# Tuning a nanobody against LYR motif-containing protein 9

The target was LYR motif-containing protein 9: MAPLPGAELVQRPLQLYRYLLRCCQQLPTKGIQQHYKHAVRQSFRVHSDEDNPERIQQIIKRAIEDADWIMNKLRMVPVEEATSQLLPSSRS

The starting binder was this nanobody (VHH): QLQLVESGGGLVQAGGSMRLSCAASGTDSDRPMGWHRQAPGKQRELVAKILLFGIFYDDSVKGRFTISRDNTKNTVYLQMNSLKVEDTAVYYCAAYREGTTEPGYWGQGTQVTVSS

Here is the predicted structure of the unmutated complex.
């Protein structure tokens, strides 16, 4: 099941970017939202020079599946526990 | 065919550090991957998962363990710091099957033993 309506309309990288940011807005706290918005931006920078059409579609499918997994995992967690996911691993 | 090979396990004193590596072959470098562990008499549990655009940690390891990925080597790492006796387990690298949220591929596992 897609995390938000309209996943089936996502075919291009910019559409995916916008879709994922909409998904982030559904996360339970602003801190978690900012954490995953940052992760989305970084992933797009890492994959910015992909131009193989089949690879682009595979990445889009994976990104939507990842978003669904994250939203289900965090949506079912009390706000207090969900906030604990905000500790940045990169700072340690 | 997708294959995962773990390395880096062994014996370490409590409070110590250890780094596990998982070399992947037969898959691209952005496939979701994770580390699971199984202690004696326990079910295999998710420790950390690295996604296309996110990282998840189990609460028992937050602040102590760091998962990372080197896309150029198609390798995922688990840096384990401040190790505790309860971290003793066989650690398995996992890759996730397309279209599912469950692990579809596993490595052979590497033993991590934390002595007091």
């Amino acid at each position: 099941m897609a995390p938000l309506p309209g996943a089936e309309l996502v075919q291009r990288p910019l559409q995916l970017y916008r879709y994922l940011l909409r998904c982030c807005q559904q996360l339970p706290t602003k801190g978690i939202q900012q954490h995953y918005k940052h992760a989305v931006r970084q992933s797009f920078r890492v994959h910015s020079d992909e131009d193989n059409p089949e690879r682009i579609q595979q990445i889009i499918k994976r990104a939507i599946e990842d978003a669904d997994w994250i939203m289900n995992k965090l949506r079912m967690v009390p706000v207090e526990e969900a906030t604990s996911q905000l500790l940045p691993s990169s700072r340690s | 065919q997708l294959q995962l090979v773990e390395s880096g396990g062994g014996l370490v004193q409590a409070g110590g550090s250890m780094r596990l590596s998982c070399a992947a072959s037969g898959t691209d470098s952005d496939r979701p991957m994770g580390w699971h562990r199984q202690a004696p008499g326990k079910q295999r549990e998710l420790v950390a998962k690295i996604l296309l655009f996110g990282i998840f940690y189990d609460d028992s390891v937050k602040g102590r363990f760091t998962i990372s990925r080197d896309n150029t080597k198609n390798t995922v790492y688990l840096q384990m710091n401040s190790l505790k006796v309860e971290d003793t387990a066989v650690y398995y690298c996992a890759a996730y099957r397309e279209g599912t949220t469950e692990p579809g591929y596993w490595g052979q596992g590497t033993q991590v033993t934390v002595s007091s």

Residues are numbered sequentially along each chain, without an antibody numbering scheme.

The site was mostly helical. The binder's CDR2 loop placed Phe53 in a hydrophobic pocket lined by target Leu20, Val40, Ala63, Ala67 and Ile70, while several other binder residues gathered around target Trp69. Acidic side chains in CDR1 and CDR3 faced a basic patch around target Arg55 and Arg62.

All structures and outcomes here were computed, so each verdict reflects a predicted interface and no laboratory measurement.

## Phenylalanine 53 to tryptophan, tyrosine 57 to serine

Predicted affinity held about level with this pair, so the starting design stayed. Binder Trp53 kept most of phenylalanine's pocket contacts, trading target Ala63 for Cys24, which suggests room for a larger ring. Binder Tyr57 had only grazed target Gln85, and serine made no consistent contact.

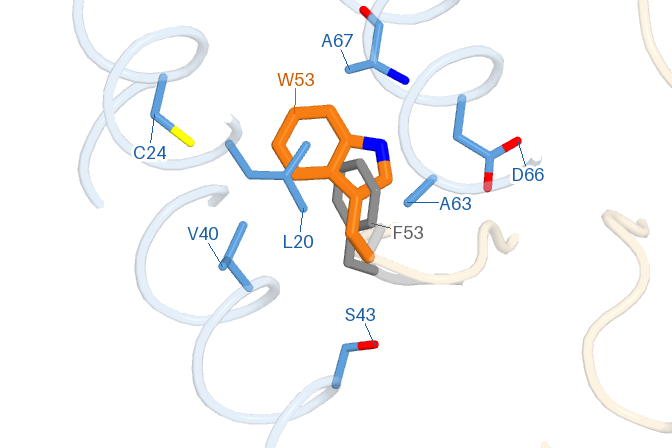
Phenylalanine 53 (gray) to tryptophan (orange), among target Leu20, Cys24, Val40 and Ala63 (blue). Throughout, dashed lines are the polar contacts of just the one model drawn; the discussion ignores those that don't recur across predictions.

## Glutamate 98 to methionine

This change lowered predicted affinity. Binder Glu98 had formed a salt bridge with target Arg62 and a hydrogen bond with Gln58, apparently worth more than any repulsion from nearby Glu65. Neutral methionine cannot supply that ion pair, and the mutant could not be placed confidently.

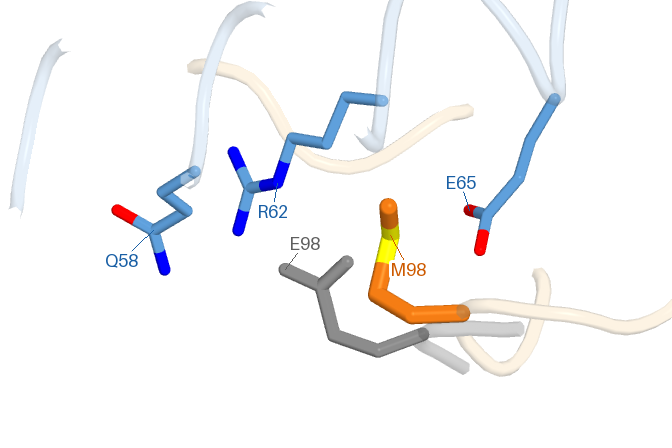
Glutamate 98 to methionine, near target Gln58, Arg62 and Glu65.

## Aspartate 28 to isoleucine

Predicted affinity fell with isoleucine here. Binder Asp28 had rested against target Arg55 and paired with both it and Arg62. No reliable binding geometry emerged, but losing a negative charge beside two arginines was the likely cost.

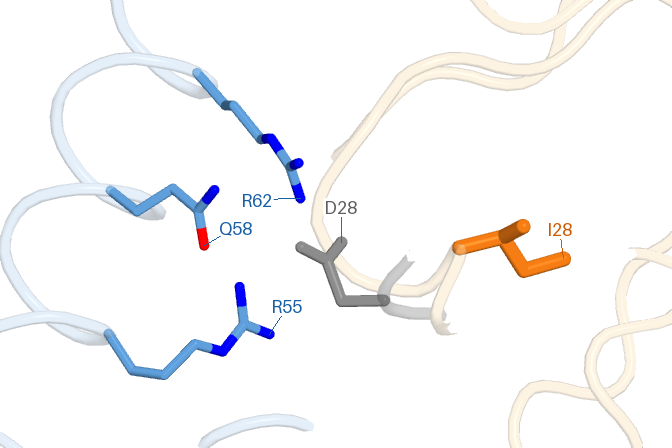
Aspartate 28 to isoleucine, overlaid on the earlier pose beside target Arg55, Gln58 and Arg62.

## Phenylalanine 53 to glutamate

The glutamate mutant lost predicted affinity, and its placement was uncertain. Binder Phe53 had filled the target pocket between Leu20, Val40 and Ile70. Glutamate would probably bury a charge there, close to the target's own acidic Asp66.

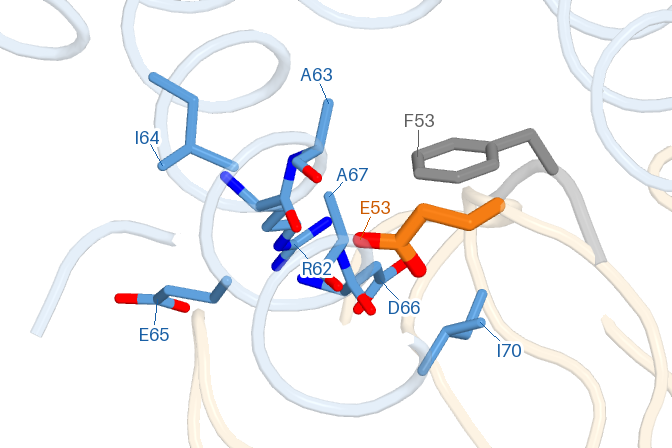
Phenylalanine 53 to glutamate, overlaid on the earlier pose near target Ala63, Asp66 and Ile70.

## Phenylalanine 56 to serine

Serine brought predicted affinity down. The ring of binder Phe56 had lain against target Trp69 and Lys73, a surface that a small polar side chain presumably could not cover. The modelled complex was too uncertain to show new contacts.

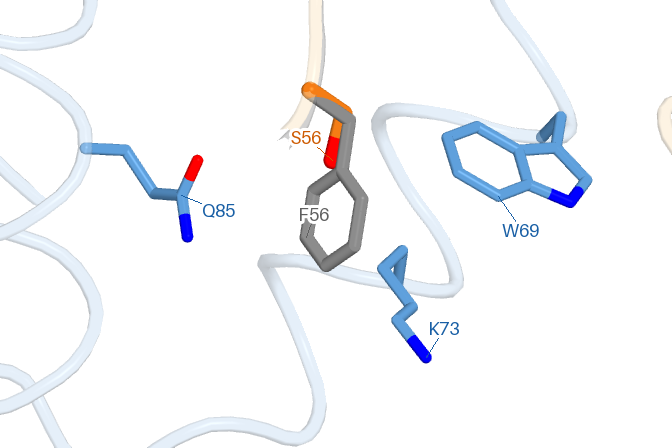
Phenylalanine 56 to serine, overlaid on the earlier pose by target Trp69, Lys73 and Gln85.

## Isoleucine 55 to proline

Predicted affinity rose, making this mutant the best design so far. Binder Ile55 had made a backbone hydrogen bond to target Tyr36, whereas proline had no persistent contact, so these contacts do not explain the gain. Proline restricts the backbone and may have steadied CDR2 in a useful shape.

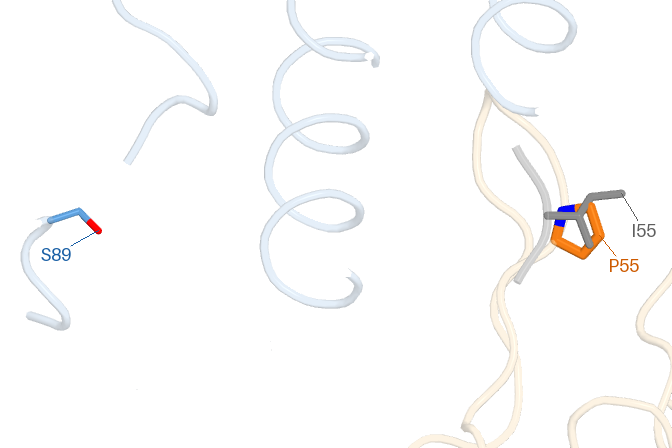
Isoleucine 55 to proline, with target Ser89.

## Leucine 52 to tyrosine

On the Pro55 background, tyrosine lowered predicted affinity and left the docking unresolved. Binder Leu52 had touched target Ala63 while making backbone hydrogen bonds to Ser43 and Asp66. A bulky ring may not have fitted without disturbing those bonds.

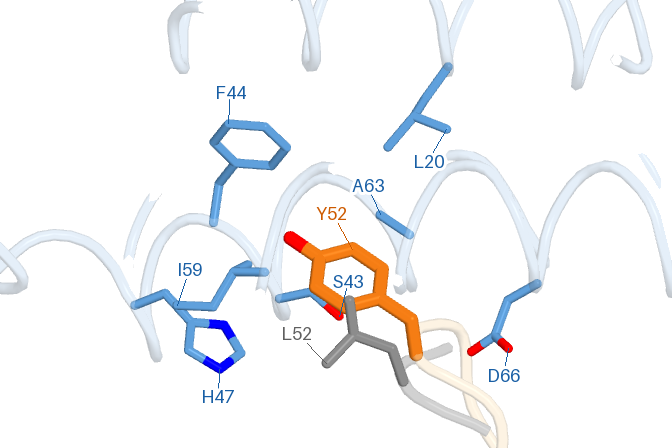
Leucine 52 to tyrosine, among target Ser43, His47, Ala63 and Asp66.

## Leucine 51 to histidine, phenylalanine 53 to isoleucine

Together these changes reduced predicted affinity. Binder Leu51 had leaned on target Asp66, Trp69 and Ile70, while Phe53 occupied the pocket. Histidine is more polar than leucine and isoleucine smaller than phenylalanine, so either could have weakened the packing. There was no dependable structure to inspect.

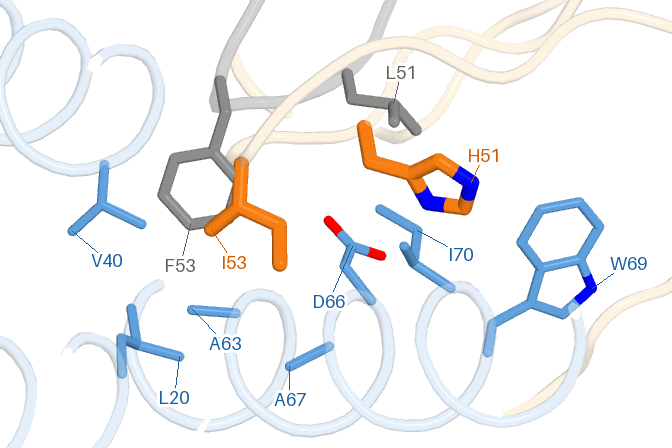
Leucine 51 to histidine and phenylalanine 53 to isoleucine, near target Leu20, Val40, Trp69 and Ile70.

## Glycine 54 to proline, proline 55 to isoleucine

Predicted affinity fell sharply when the proline moved back one place. Neither binder Gly54 nor Pro55 had held a steady contact, and the mutant found no clear placement, so contacts offer no explanation. The pair undid the earlier gain at 55 and may also have blocked a turn that needed glycine.

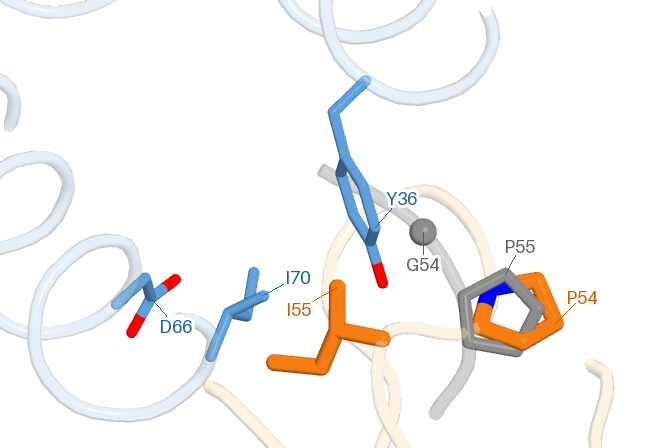
Glycine 54 to proline and proline 55 to isoleucine, overlaid on the earlier pose near target Tyr36, Asp66 and Ile70.

## Leucine 52 to asparagine, threonine 101 to isoleucine

This pair produced a large fall in predicted affinity, with no trustworthy pose. Binder Leu52 had contacted target Ala63, and binder Thr101 target Trp69. Polar asparagine may have suited the leucine's niche poorly, though the two effects cannot be separated.

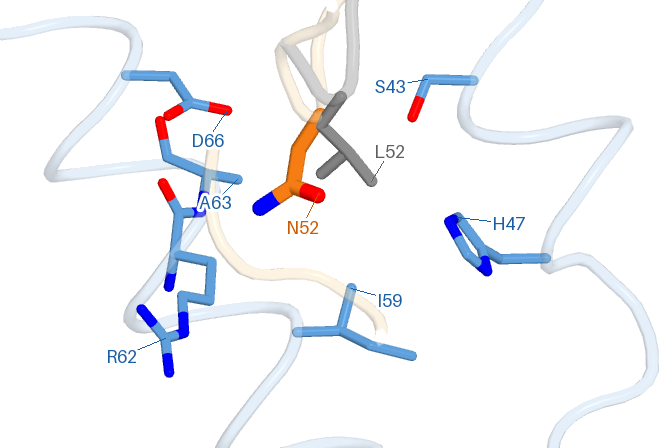
Leucine 52 to asparagine, among target Ser43, Ile59, Ala63 and Asp66.

## Aspartate 30 to asparagine, phenylalanine 53 to serine

Predicted affinity dropped steeply, and the binder's position became uncertain. Its Asp30 had formed salt bridges with target Arg55 and Arg62 and a hydrogen bond with His47. Asparagine removed that charge, while serine removed the pocket-filling ring. An emptied pocket is a plausible cause, but this mutant alone could not establish it.

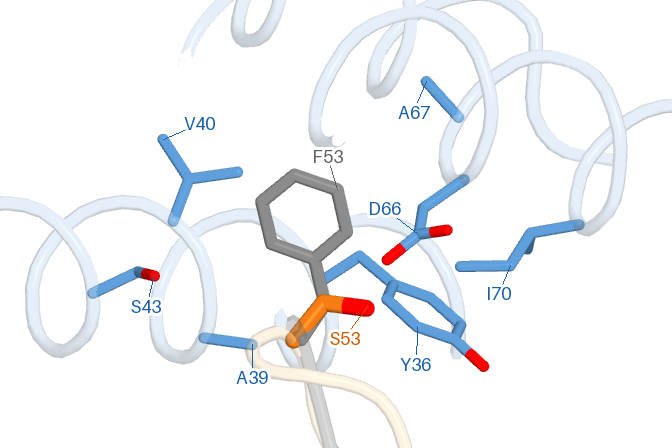
Phenylalanine 53 to serine, overlaid on the earlier pose among target Tyr36, Val40, Ala67 and Ile70.

## Proline 32 to glutamine, leucine 52 to arginine

A large loss of predicted affinity followed these changes. Binder Pro32 had sat against target Arg62, and binder Leu52 against target Ala63. The new contacts were unresolved, but arginine would bring positive charge toward an already basic patch, and glutamine might loosen CDR1.

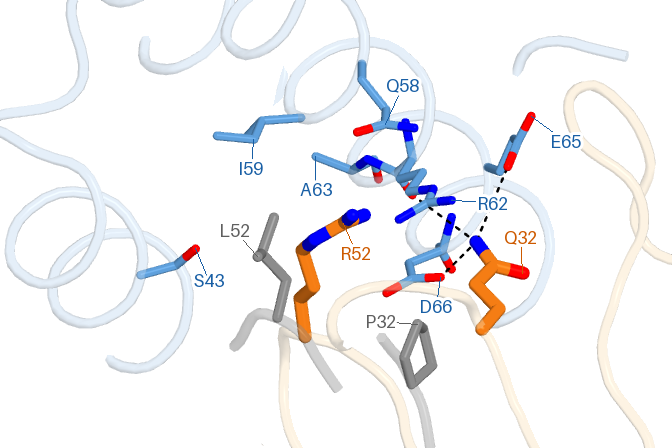
Proline 32 to glutamine and leucine 52 to arginine, near target Ile59, Arg62, Ala63 and Asp66.

## Proline 32 to tyrosine

This single change cut predicted affinity sharply and gave no convincing complex. Compact binder Pro32 had fitted against target Arg62, so tyrosine may have crowded that arginine or reshaped the loop.

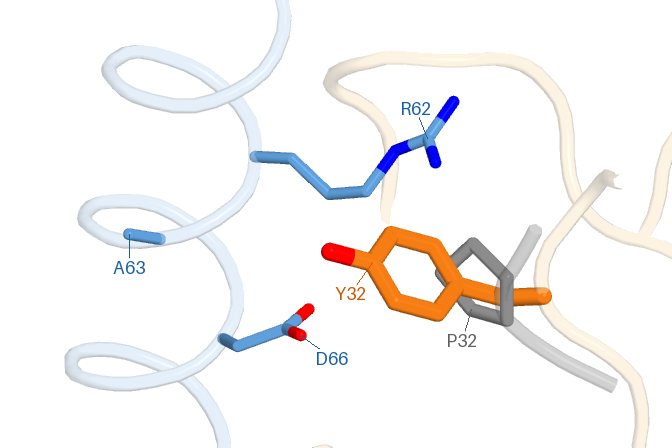
Proline 32 to tyrosine, overlaid on the earlier pose beside target Arg62, Ala63 and Asp66.

## Aspartate 30 to asparagine, threonine 101 to glycine

Predicted affinity rose, and both changes joined Pro55 in the best design so far. Binder Asn30 kept the backbone hydrogen bond to target Arg62 but lost aspartate's salt bridges and its bond to His47. Binder Gly101 only brushed target Trp69, where threonine had packed, and binder Asp28 lost its bridge to target Arg62.

The gains appeared elsewhere: binder Phe56 and Tyr57 engaged target Gln85, and binder Asp59 hydrogen-bonded to target Ser84. The pair may have let the nanobody settle against this additional surface, though neither change can take sole credit.

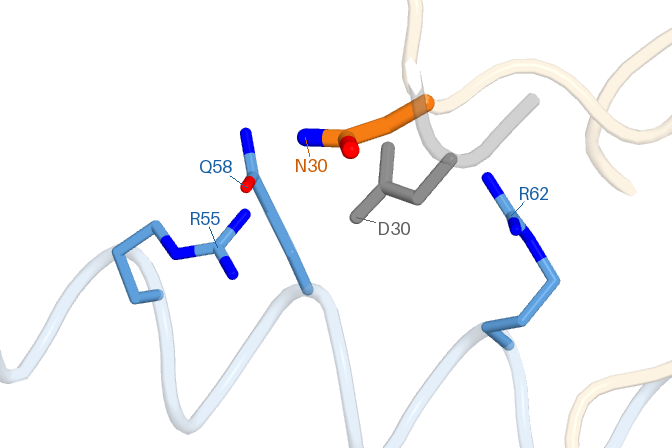
Aspartate 30 to asparagine, with the old binder overlaid on the new pose near target Arg55, Gln58 and Arg62.

## Asparagine 30 to aspartate, leucine 52 to valine

Predicted affinity fell a long way with this pair. Binder Asp30 regained a salt bridge to target Arg55, while binder Val52 kept the backbone bonds but touched target Arg62 instead of Ala63. Elsewhere, binder Glu98 approached the like-charged target Glu65, and binder Lys62 lost a hydrogen bond to the backbone of target Ser84. These shifts may have outweighed the recovered ion pair.

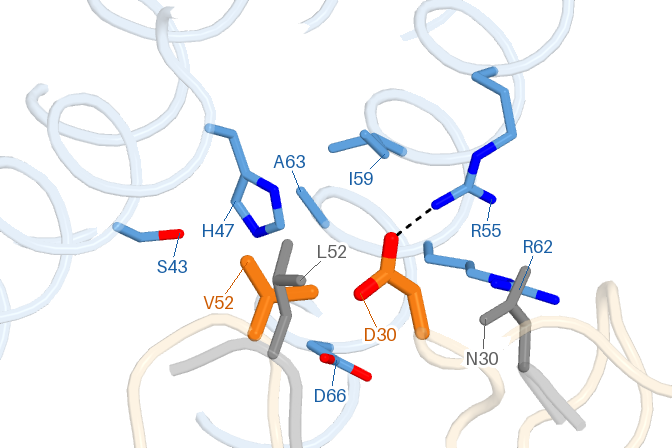
Asparagine 30 to aspartate and leucine 52 to valine, near target Ser43, Arg55, Arg62 and Asp66.

## Leucine 51 to glycine, tyrosine 96 to aspartate

This mutant showed a steep fall in predicted affinity. Binder Gly51 gave up leucine's packing against target Asp66, Trp69 and Ile70. Binder Tyr96 had made no stable contact, but aspartate put a negative charge near target Asp66, probably causing repulsion. Binder Phe56 and Tyr57 also lost their hold on target Gln85.

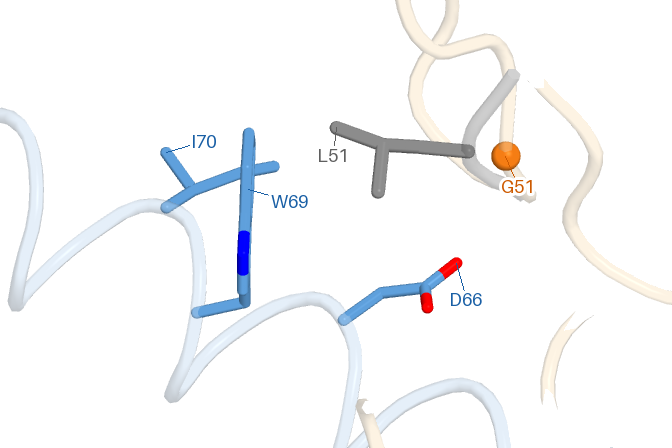
Leucine 51 to glycine, beside target Asp66, Trp69 and Ile70.

## Leucine 51 to glycine, tyrosine 57 to leucine

With this pairing predicted affinity rose, and both changes entered the best design so far. Binder Gly51 again only skimmed target Asp66, while binder Leu57 preserved the backbone hydrogen bond to target Gln85. Binder Asp28 gained salt bridges to target Arg55 and Arg62, and binder Asn30 exchanged its backbone bond to that Arg62 for a side-chain one.

Leucine's packing at 51 was therefore dispensable here. That points to Asp96 as the likelier problem in the previous mutant, without proving that glycine itself helped.

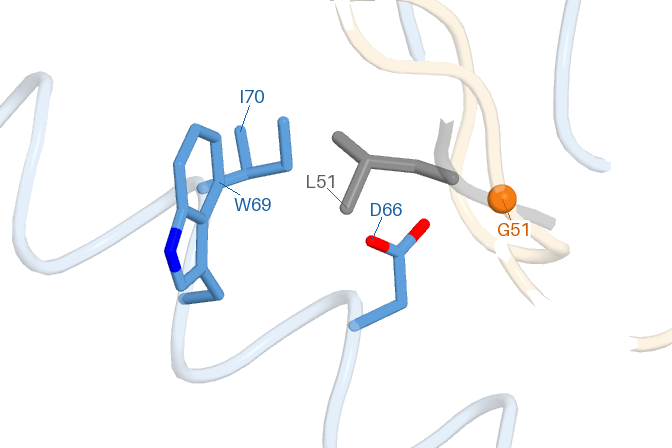
Leucine 51 to glycine, facing target Asp66, Trp69 and Ile70.

## Asparagine 30 to aspartate

Restoring aspartate alone lowered predicted affinity. Binder Asn30 had touched target Ile59 and hydrogen-bonded to Arg62. Aspartate formed salt bridges with target Arg55 and Arg62 and a hydrogen bond with His47, but the pose shifted. Binder Leu52 lost target His47 and Ile59, and binder Phe53 traded target Cys23 for Ala39, Ser43 and Ala63. The added attraction may have drawn CDR2 out of a better fit.

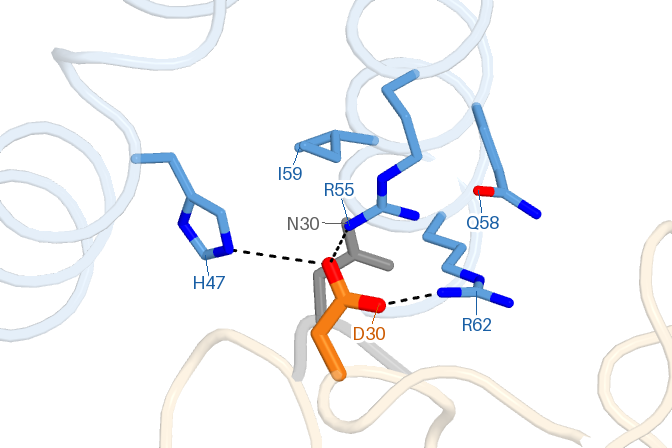
Asparagine 30 to aspartate, among target His47, Arg55, Ile59 and Arg62.

## Lysine 49 to methionine, glycine 51 to histidine

Predicted affinity fell heavily, leaving no well-defined complex. Binder Lys49 had lain along target Trp69, and binder Gly51 had scarcely reached target Asp66. Methionine may have removed a favorable attraction between cation and ring, or histidine may have crowded the interface.

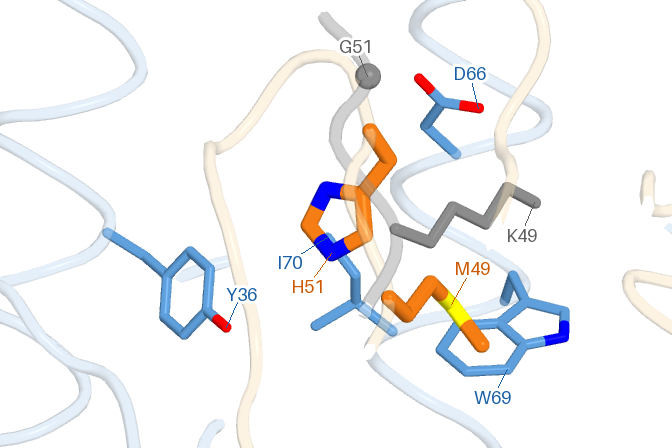
Lysine 49 to methionine and glycine 51 to histidine, near target Tyr36, Asp66, Trp69 and Ile70.

## The final design and what the target favors

The best design overall carried aspartate 30 to asparagine, leucine 51 to glycine, isoleucine 55 to proline, tyrosine 57 to leucine and threonine 101 to glycine. Its predicted affinity was far above the start's, although the modelled interface was only moderately confident.

Final sequence: QLQLVESGGGLVQAGGSMRLSCAASGTDSNRPMGWHRQAPGKQRELVAKIGLFGPFLDDSVKGRFTISRDNTKNTVYLQMNSLKVEDTAVYYCAAYREGTGEPGYWGQGTQVTVSS

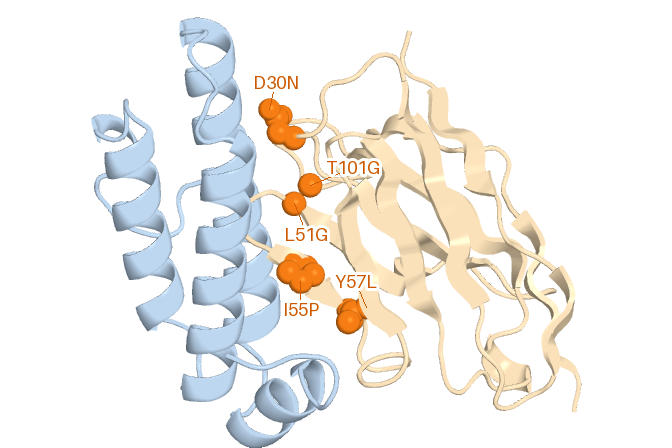
The final complex, with the target pale blue, the binder pale orange and side chains that differ from the start as orange spheres.

The predictions favor a hydrophobic CDR2 core: a large aromatic at binder position 53 for the pocket, leucine at 52 with backbone bonds to target Ser43 and Asp66, and phenylalanine at 56 against target Trp69 and Lys73. Around it, they favor acidic binder residues at 28 and 98 for the basic patch, but neutral asparagine at 30. Prolines at binder positions 32 and 55 were preferred, possibly for loop shape, while Gly51, Leu57 and Gly101 were supported only in combinations.

They argue against polar or charged side chains at binder positions 52, 53 and 56, bulky rings at 32 or 52, and probably any acid near target Asp66. An extra salt bridge was no guarantee of higher predicted affinity when the surrounding packing shifted with it.